# Heavy- and Light-Chain Contacts on a DUF6980 Domain

## The target and its site

The target is a DUF6980 domain-containing protein from Acidobacteriaceae, bound here by an antibody Fv. The binding outcomes described below are computational predictions, derived from modeled complexes of the target and the antibody; neither the structures nor the outcomes are measured in a laboratory.

Target sequence: MRLDKHCCELMATNLAAGETAILYVPKFREYGIRVLDGGSSFIVIEHCPWCGKMLPSRIRDAWFRQIESLGFEMGDEAIPTEFLSDAWWKARPQP

Starting Fv, heavy chain then light chain: VH: QVQLQQSGPELVRPGVSVKISCKGSGYTFLFESAHWVKQSHAKSLEWIGVFSFTIEFGNYNQKFKGRATMTVDKSSSTAYMELARLTSEDSAIYYCARLLFDLDENDDDIYWGQGTSVTVSS VL: DIVLTQSPASLAVSLGQRATISCRASESLLSSGKNYLNWFQQKPGQPPKLLISAASTRESGVPARFIGSGSGTDFSLNIHPVEEDDTAMYFCQQTKSKNRTFGGGTKLEIK

Predicted complex (target, then binder):
Amino acid sequence: MRLDKHCCELMATNLAAGETAILYVPKFREYGIRVLDGGSSFIVIEHCPWCGKMLPSRIRDAWFRQIESLGFEMGDEAIPTEFLSDAWWKARPQP
Amino acid sequence: QVQLQQSGPELVRPGVSVKISCKGSGYTFLFESAHWVKQSHAKSLEWIGVFSFTIEFGNYNQKFKGRATMTVDKSSSTAYMELARLTSEDSAIYYCARLLFDLDENDDDIYWGQGTSVTVSS
Amino acid sequence: DIVLTQSPASLAVSLGQRATISCRASESLLSSGKNYLNWFQQKPGQPPKLLISAASTRESGVPARFIGSGSGTDFSLNIHPVEEDDTAMYFCQQTKSKNRTFGGGTKLEIK
């Protein structure tokens, strides 16, 4: 069974297949289209190309602020593994 | 409206421990951490440490390591800081400051409790 | 620990004038293009309030008359024009190291 839910099944299928330029960065909740320049850059997208729904906002800046608040720098090997995936931001019931 | 309520004033003798609470209400967040700050009578500020609710990990100021213990109770949204082996130099106001991340707004901010006065009398 | 030395310890400024508070760090707070220096304001009877992050970035709701500047080891907070509501203690804080430290504070009084 597929692990991630996205705005629609076509987004989820295309991300899993890896046959298009569409990408997803789970720790930043960030969607993009690879730039074909031989590097690793991509253009952030805000809507799904299949269903048209607005994608969740990216949380890249929040990620940096949170790890810095806990005393870590980017690239620090001691960064908890939750921050290397979507685990740090996935919802849990709050009181 | 976000509110952080700290436990009330403490008057204690040297050598004992105190445990201060900091209860949050009025929000829903996916990631939380609490900082603890000591303000002595001379108004100087000292950072005691930070503890994350989400990953249950903390970093302590070396000066307080071994005496300060930070814990959390996720179900009540309450952070705790216990300070052991108190001396008169520990008489101070202790603040909690919490970094609250609102995933729905993709926004975070820092909120402060009202402070807890601890008086260590001989 | 990184030591932060604030000066002056106290100053009295007339309404509408300029207040300048300095903070000197025992080592550079610049890392990867960012200065890890914050400014806090603490009004009487209140907890500290974050005014400036990253040496010069004003936090939401902070008036434009609060200006942070500096880089590396030397930083300043300028308040111009000074208003009566600015009577407070002001602290710099470094967050470059895990052991965060504060400056000794500067008391601002309006005369």

Residues are numbered sequentially along each chain, not by an antibody scheme. The site combines helical residues, from A62 to L70 and from E82 to A91, with loop residues such as I59, F72, P80 and R92. It is mixed in character: W88, W89, F83 and L70 offer hydrophobic surface, while R65 and E68 carry opposite charges. In the starting model, heavy-chain D108 pairs with the target's R65 and light-chain K34 with its E68, while heavy-chain I55, F57, F101 and L103 supply much of the hydrophobic packing.

## CDR-H3 position 101 and the CDR-H1 loop

The first variant carries heavy-chain N59S and F101M with light-chain S31T. It is disfavored by the calculation, so the starting design remains the current lead. Heavy-chain F101 packs against the target's I59, A62 and W88; M101 lies against R65 and Q66 instead. S59 keeps the hydrogen bond to the backbone of L70, and light-chain position 31 has no steady contact either way. Hydrogen bonds from heavy-chain H35 to S69 and from N106 to the backbone of R58 disappear, which may contribute to the result.

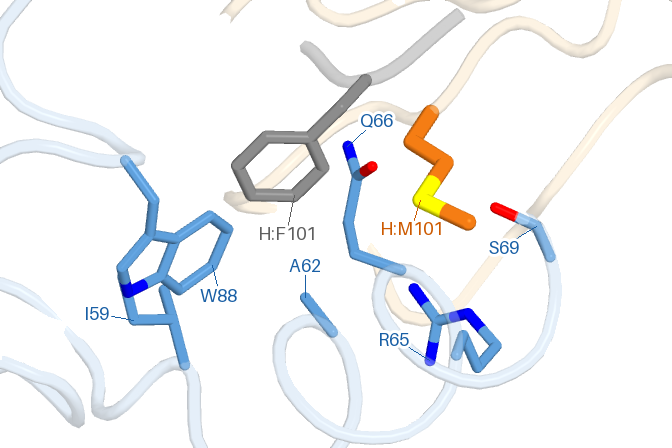
Heavy-chain F101M, with the old side chain in gray, the new one in orange and target residues including I59, A62, R65, Q66 and W88 in blue. Each close-up shows one of several predicted models, with close polar atoms joined by dashes; some don't hold up in repeat predictions, and the text doesn't count them.

The next variant combines heavy-chain L30F and F31V. The calculation favors it, and it becomes the current lead. F31 packs on the target's Q66 and F83, whereas V31 packs on Q66 and W88. Position 30 goes from a marginal touch on A91 and R92 to no steady contact. Heavy-chain T54 also gains packing on W88. The smaller valine perhaps suits this surface better, though the two substitutions are not separated.

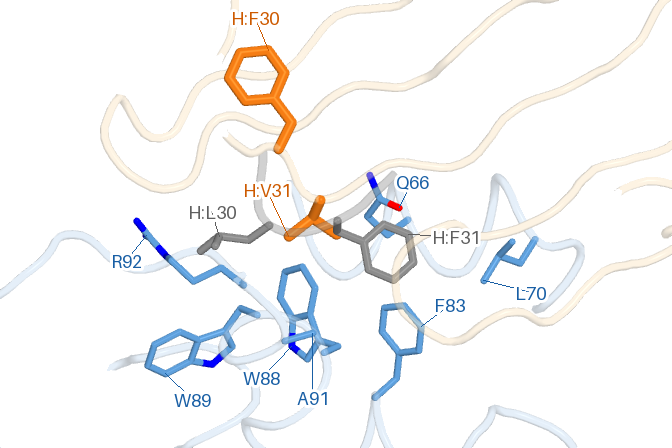
Heavy-chain L30F and F31V beside target residues Q66, F83, W88 and R92.

## CDR-H2 over L70, P80 and F83

Heavy-chain V50A and I55L are made together in CDR-H2. This variant is disfavored, and the current lead stands. A50 still packs on the target's L70, and L55 still covers P80, E82 and F83, as isoleucine does. The visible losses lie elsewhere: H35 no longer hydrogen-bonds to S69, V31 leaves Q66 and T54 leaves W88. Alanine's smaller size may leave L70 less well covered, but the contacts do not prove it.

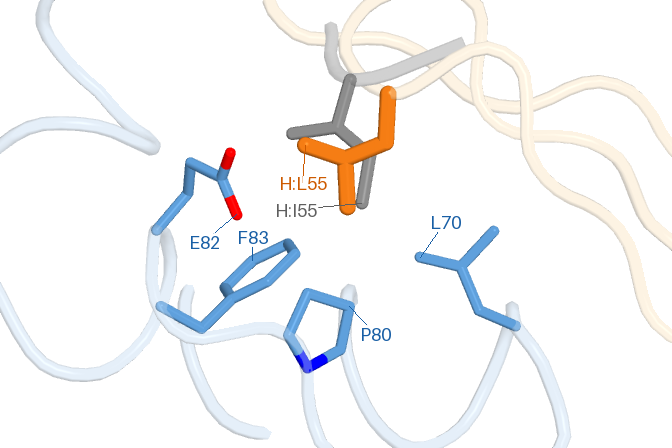
Heavy-chain I55L beside target residues L70, P80, E82 and F83.

Heavy-chain F29I, I55T and L99F form the next variant. The calculation neither favors nor disfavors it, rating it about level with the current lead, which is kept. I29 only grazes R92 and P93, where F29 packs firmly. T55 holds the contacts to P80, E82 and F83, and F99 adds S69 to the packing of L99 on R65 and Q66. Meanwhile N59 loses its hydrogen bond to the backbone of L70, and H35 its packing on S69. Gains and losses may simply offset one another.

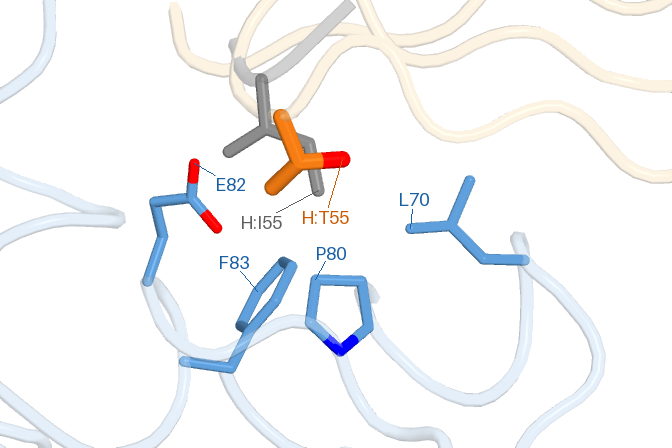
Heavy-chain I55T beside target residues L70, P80, E82 and F83.

Another variant joins heavy-chain V31I, I55K and D108N. It is disfavored by the calculation and is not carried forward. I31 shifts from the target's Q66 and W88 to E82, W88 and A91. K55 gives up P80, E82 and F83 for a faint touch on F72. N108 loses the salt bridge that D108 makes with R65, gaining hydrogen bonds to Q66 and the backbone of A62; light-chain E59 now pairs with R65 instead. A likely contributor is the charged lysine replacing a hydrophobic side chain at position 55, although the three changes are not isolated.

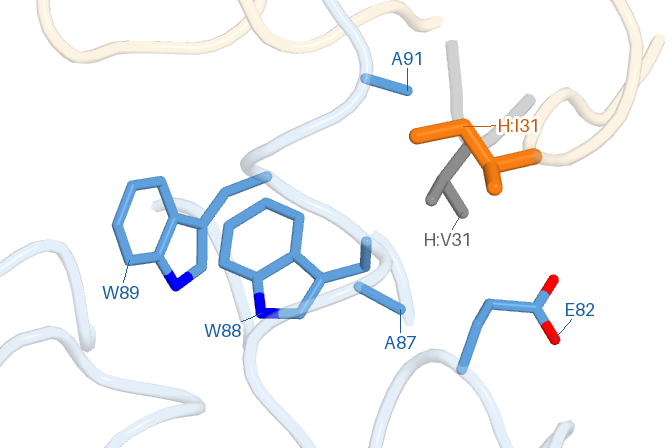
Heavy-chain V31I beside target residues E82, W88, W89 and A91, with the old binder laid onto the new pose.

## CDR-H1 and the light chain around S69

Heavy-chain F29D and S33D are paired with light-chain R100H. The calculation favors this variant, which becomes the current lead. D29 gives up the packing of F29 on the target's R92 and P93. D33 keeps the hydrogen bond that S33 makes to S69 and adds packing on L70. Light-chain H100 retains a hydrogen bond to the backbone of E68 but loses the one R100 makes to the backbone of S69, while light-chain T95 gains a hydrogen bond to E68. The larger side chain at position 33 may help, but no single substitution can be credited.

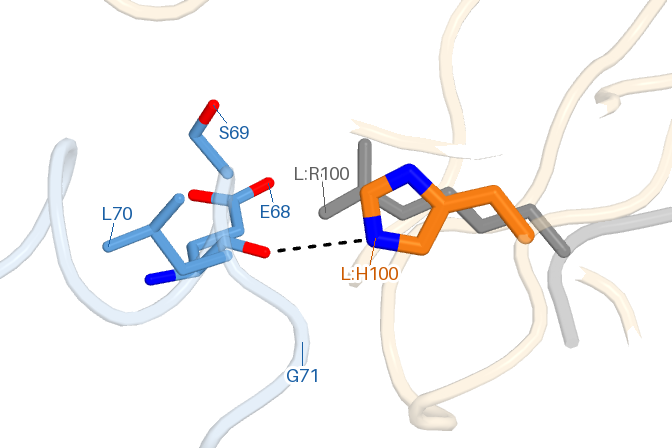
Light-chain R100H beside target residues E68, S69, L70 and G71.

Heavy-chain T54E and L99I are tested with light-chain Y36K. This variant is strongly disfavored, and the lead is unchanged. E54 barely meets W88, on which T54 packs, and I99 keeps only a weak touch on S69. Light-chain K36 adds a salt bridge with the target's E68 to the packing already made by Y36, evidently without rescuing the prediction. Heavy-chain F101 also swings from I59, A62 and W88 to R65 and Q66. A charged glutamate is probably a poor partner for the aromatic W88.

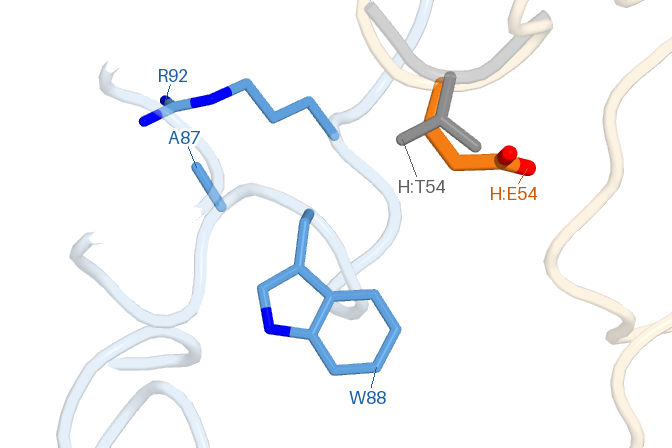
Heavy-chain T54E beside target residues A87, W88 and R92.

The following variant has heavy-chain D33M, T54V and N106W. It too is strongly disfavored by the calculation, leaving the lead in place. M33 packs on the target's Q66, S69 and L70 but lacks the hydrogen bond from D33 to S69. V54 still packs on W88. W106 packs on S57, replacing hydrogen bonds that N106 makes to S57 and to the backbone of R58. H35 also loses its contacts with S69. Trading polar contacts for packing may be costly here, though the share of each substitution is unknown.

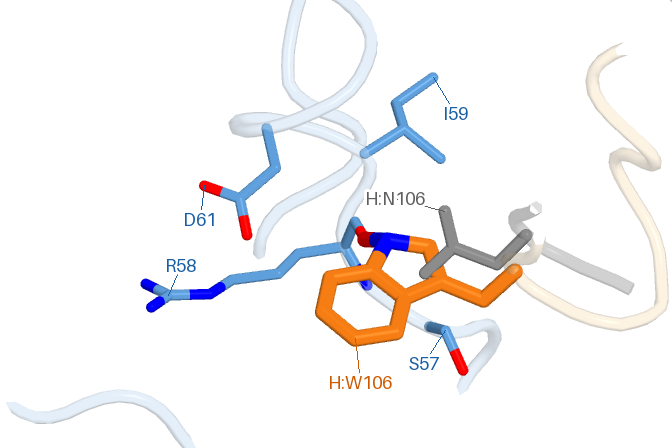
Heavy-chain N106W beside target residues S57, R58, I59 and D61.

## F72, P80 and the charge at R65

Heavy-chain F57M and D108E change one hydrophobic and one acidic side chain. The calculation disfavors the pair, and the current lead remains. M57 packs on the target's F72 and P80 just as F57 does, and E108 preserves the salt bridge with R65 while losing the packing of D108. Elsewhere H35 loses its hydrogen bond and packing on S69, and D33 trades its packing on L70 for a hydrogen bond to Q66. The contacts at the two edited positions explain little; the loss at H35 may matter more.

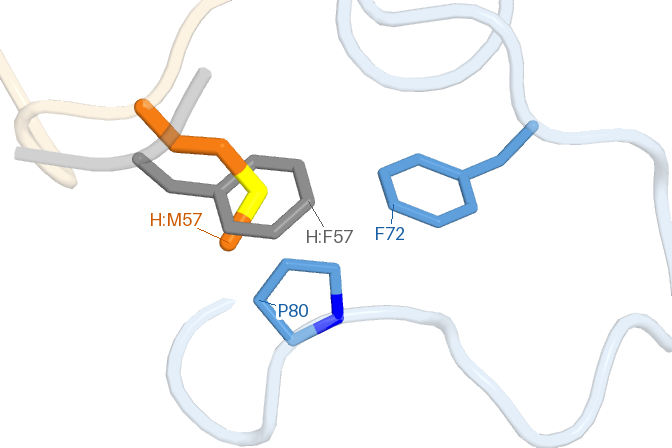
Heavy-chain F57M beside target residues F72 and P80.

Heavy-chain D33S, T54P and F57Y come next. Together they are disfavored, so nothing is carried forward. S33 makes no steady contact, losing both the hydrogen bond to S69 and the packing on L70 seen with D33. P54 remains on W88, while Y57 keeps F72, gains L70 and leaves P80. H35 loses S69, and N59 loses its hydrogen bond to the backbone of L70. Serine is shorter than aspartate and uncharged, which may explain the empty position 33.

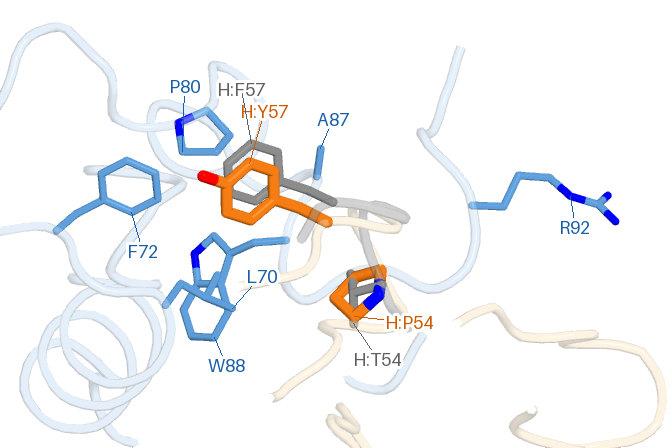
Heavy-chain T54P and F57Y beside target residues L70, F72, P80 and W88.

## CDR-H3 between A62, Q66 and W88

Heavy-chain F101Y is combined with light-chain S31Q. The variant is disfavored by the calculation, and the lead holds. Y101 leaves I59 and W88, packs on A62, R65 and Q66, and makes hydrogen bonds to the backbone of R65 and Q66. Light-chain position 31 only brushes E73 before and after. N106 loses its hydrogen bond to S57. The penalty more likely arises at position 101 than at light-chain position 31, but the new hydrogen bonds leave its cause unclear.

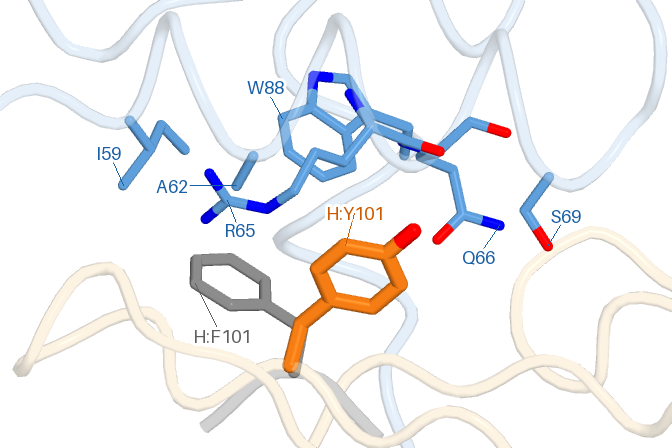
Heavy-chain F101Y beside target residues I59, A62, R65, Q66 and W88.

Heavy-chain S52D, I55P and F101I are introduced together. The calculation strongly disfavors this variant, and the lead stays. In the lead, S52 packs on L70, I55 on P80, E82 and F83, and F101 on I59, A62 and W88. The model of the variant is too uncertain for its new contacts to be read. One plausible problem is the charge of D52 against the hydrophobic L70.

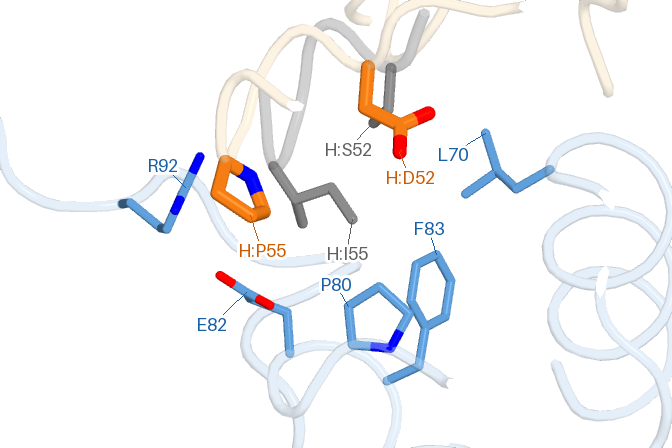
Heavy-chain S52D and I55P beside target residues L70, P80, E82 and F83, with the variant laid onto the earlier design's pose.

Heavy-chain L99I and F101L alter two hydrophobic side chains in CDR-H3. This variant is disfavored, and the current lead is retained. I99 touches only S69, weakly, where L99 also reaches R65 and Q66. L101 keeps A62 and W88 but loses I59. In addition, D33 loses its packing on L70 and N106 its hydrogen bond to S57. These small losses fit the direction of the result without assigning it to either position.

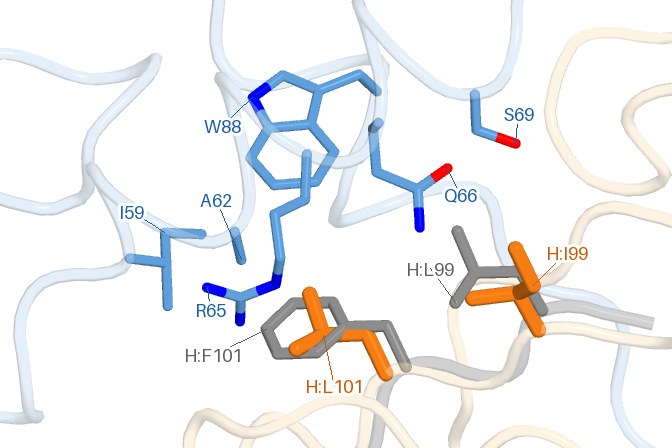
Heavy-chain L99I and F101L beside target residues I59, A62, R65, Q66 and W88.

Heavy-chain F53L and F101I are joined by light-chain H100R. The calculation favors this variant, making it the current lead. Position 53 has no steady contact before or after. I101 keeps A62 but exchanges I59 and W88 for R65 and Q66. Light-chain R100 hydrogen-bonds to the backbone of both E68 and S69, where H100 reaches only E68. Heavy-chain D29 gains a backbone-to-backbone hydrogen bond with P93 and packing on P95. The contacts do not single out a cause, and the substitutions are not tested apart.

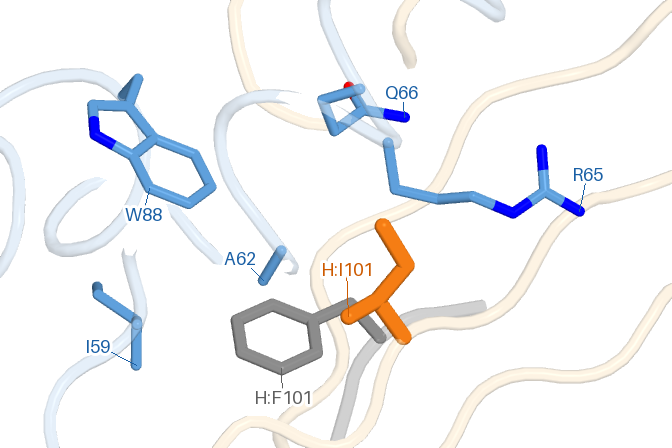
Heavy-chain F101I beside target residues I59, A62, R65, Q66 and W88.

## CDR-H3 position 103 and light-chain K34

Heavy-chain V50L and L103N accompany light-chain K34L. The variant is strongly disfavored by the calculation, and the lead is unchanged. In that lead, V50 packs on L70; L103 packs on I59, W89 and R92 and makes a hydrogen bond to R29 through its own backbone; light-chain K34 forms a salt bridge with E68. The variant gives no reliable pose from which to read replacements. Leucine at light-chain position 34 cannot supply the lost positive charge, a probable part of the penalty.

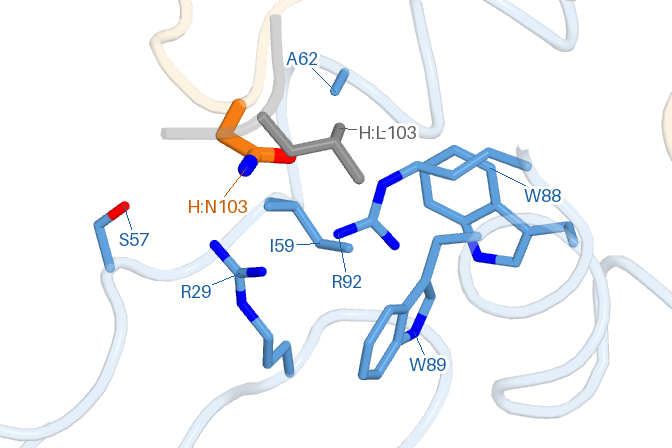
Heavy-chain L103N beside target residues R29, I59, W89 and R92, with the variant laid onto the earlier design's pose.

## The complete interface

The best design overall is the lead that carries heavy-chain I101 and light-chain R100, and the calculation strongly favors it over the starting Fv.

Final Fv, heavy chain then light chain: VH: QVQLQQSGPELVRPGVSVKISCKGSGYTDFVEDAHWVKQSHAKSLEWIGVFSLTIEFGNYNQKFKGRATMTVDKSSSTAYMELARLTSEDSAIYYCARLLIDLDENDDDIYWGQGTSVTVSS VL: DIVLTQSPASLAVSLGQRATISCRASESLLSSGKNYLNWFQQKPGQPPKLLISAASTRESGVPARFIGSGSGTDFSLNIHPVEEDDTAMYFCQQTKSKNRTFGGGTKLEIK

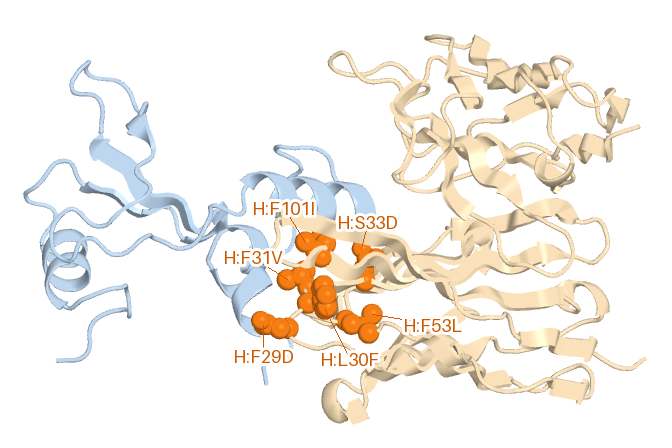
The whole final complex, with the target in pale blue, the binder in pale orange and the side chains that differ from the start as orange spheres.

## What this target wants from a binder

The predictions favor a hydrophobic core framed by matched charges. On the heavy chain, V50 covers L70, I55 covers P80, E82 and F83, F57 meets F72 and P80, and L103 meets I59 and W89. No replacement tried at these positions improves the prediction, though I55T, in company, is neutral. Compact V31 suits the surface around Q66 and W88. At position 101, isoleucine belongs to the best design, yet it also appears in a strongly disfavored combination, so its benefit depends on context or on its companions.

Polar partners need equal care. Heavy-chain D33 reaches S69 and Q66, and its serine and methionine replacements occur only in disfavored variants. D108 faces R65, where neither asparagine nor glutamate helps. Light-chain K34 answers E68, and light-chain R100 holds the backbone of E68 and S69, although histidine also occurs in a favored combination. Unedited H35 deserves protection, since every variant that loses its hydrogen bond to S69 is disfavored.

The predictions advise against placing charge at heavy-chain position 54 beside W88 or at position 55 beside P80 and F83, and against removing the charges that face R65 and E68. Because every variant combines substitutions, these remain preferences to test one at a time, not settled rules.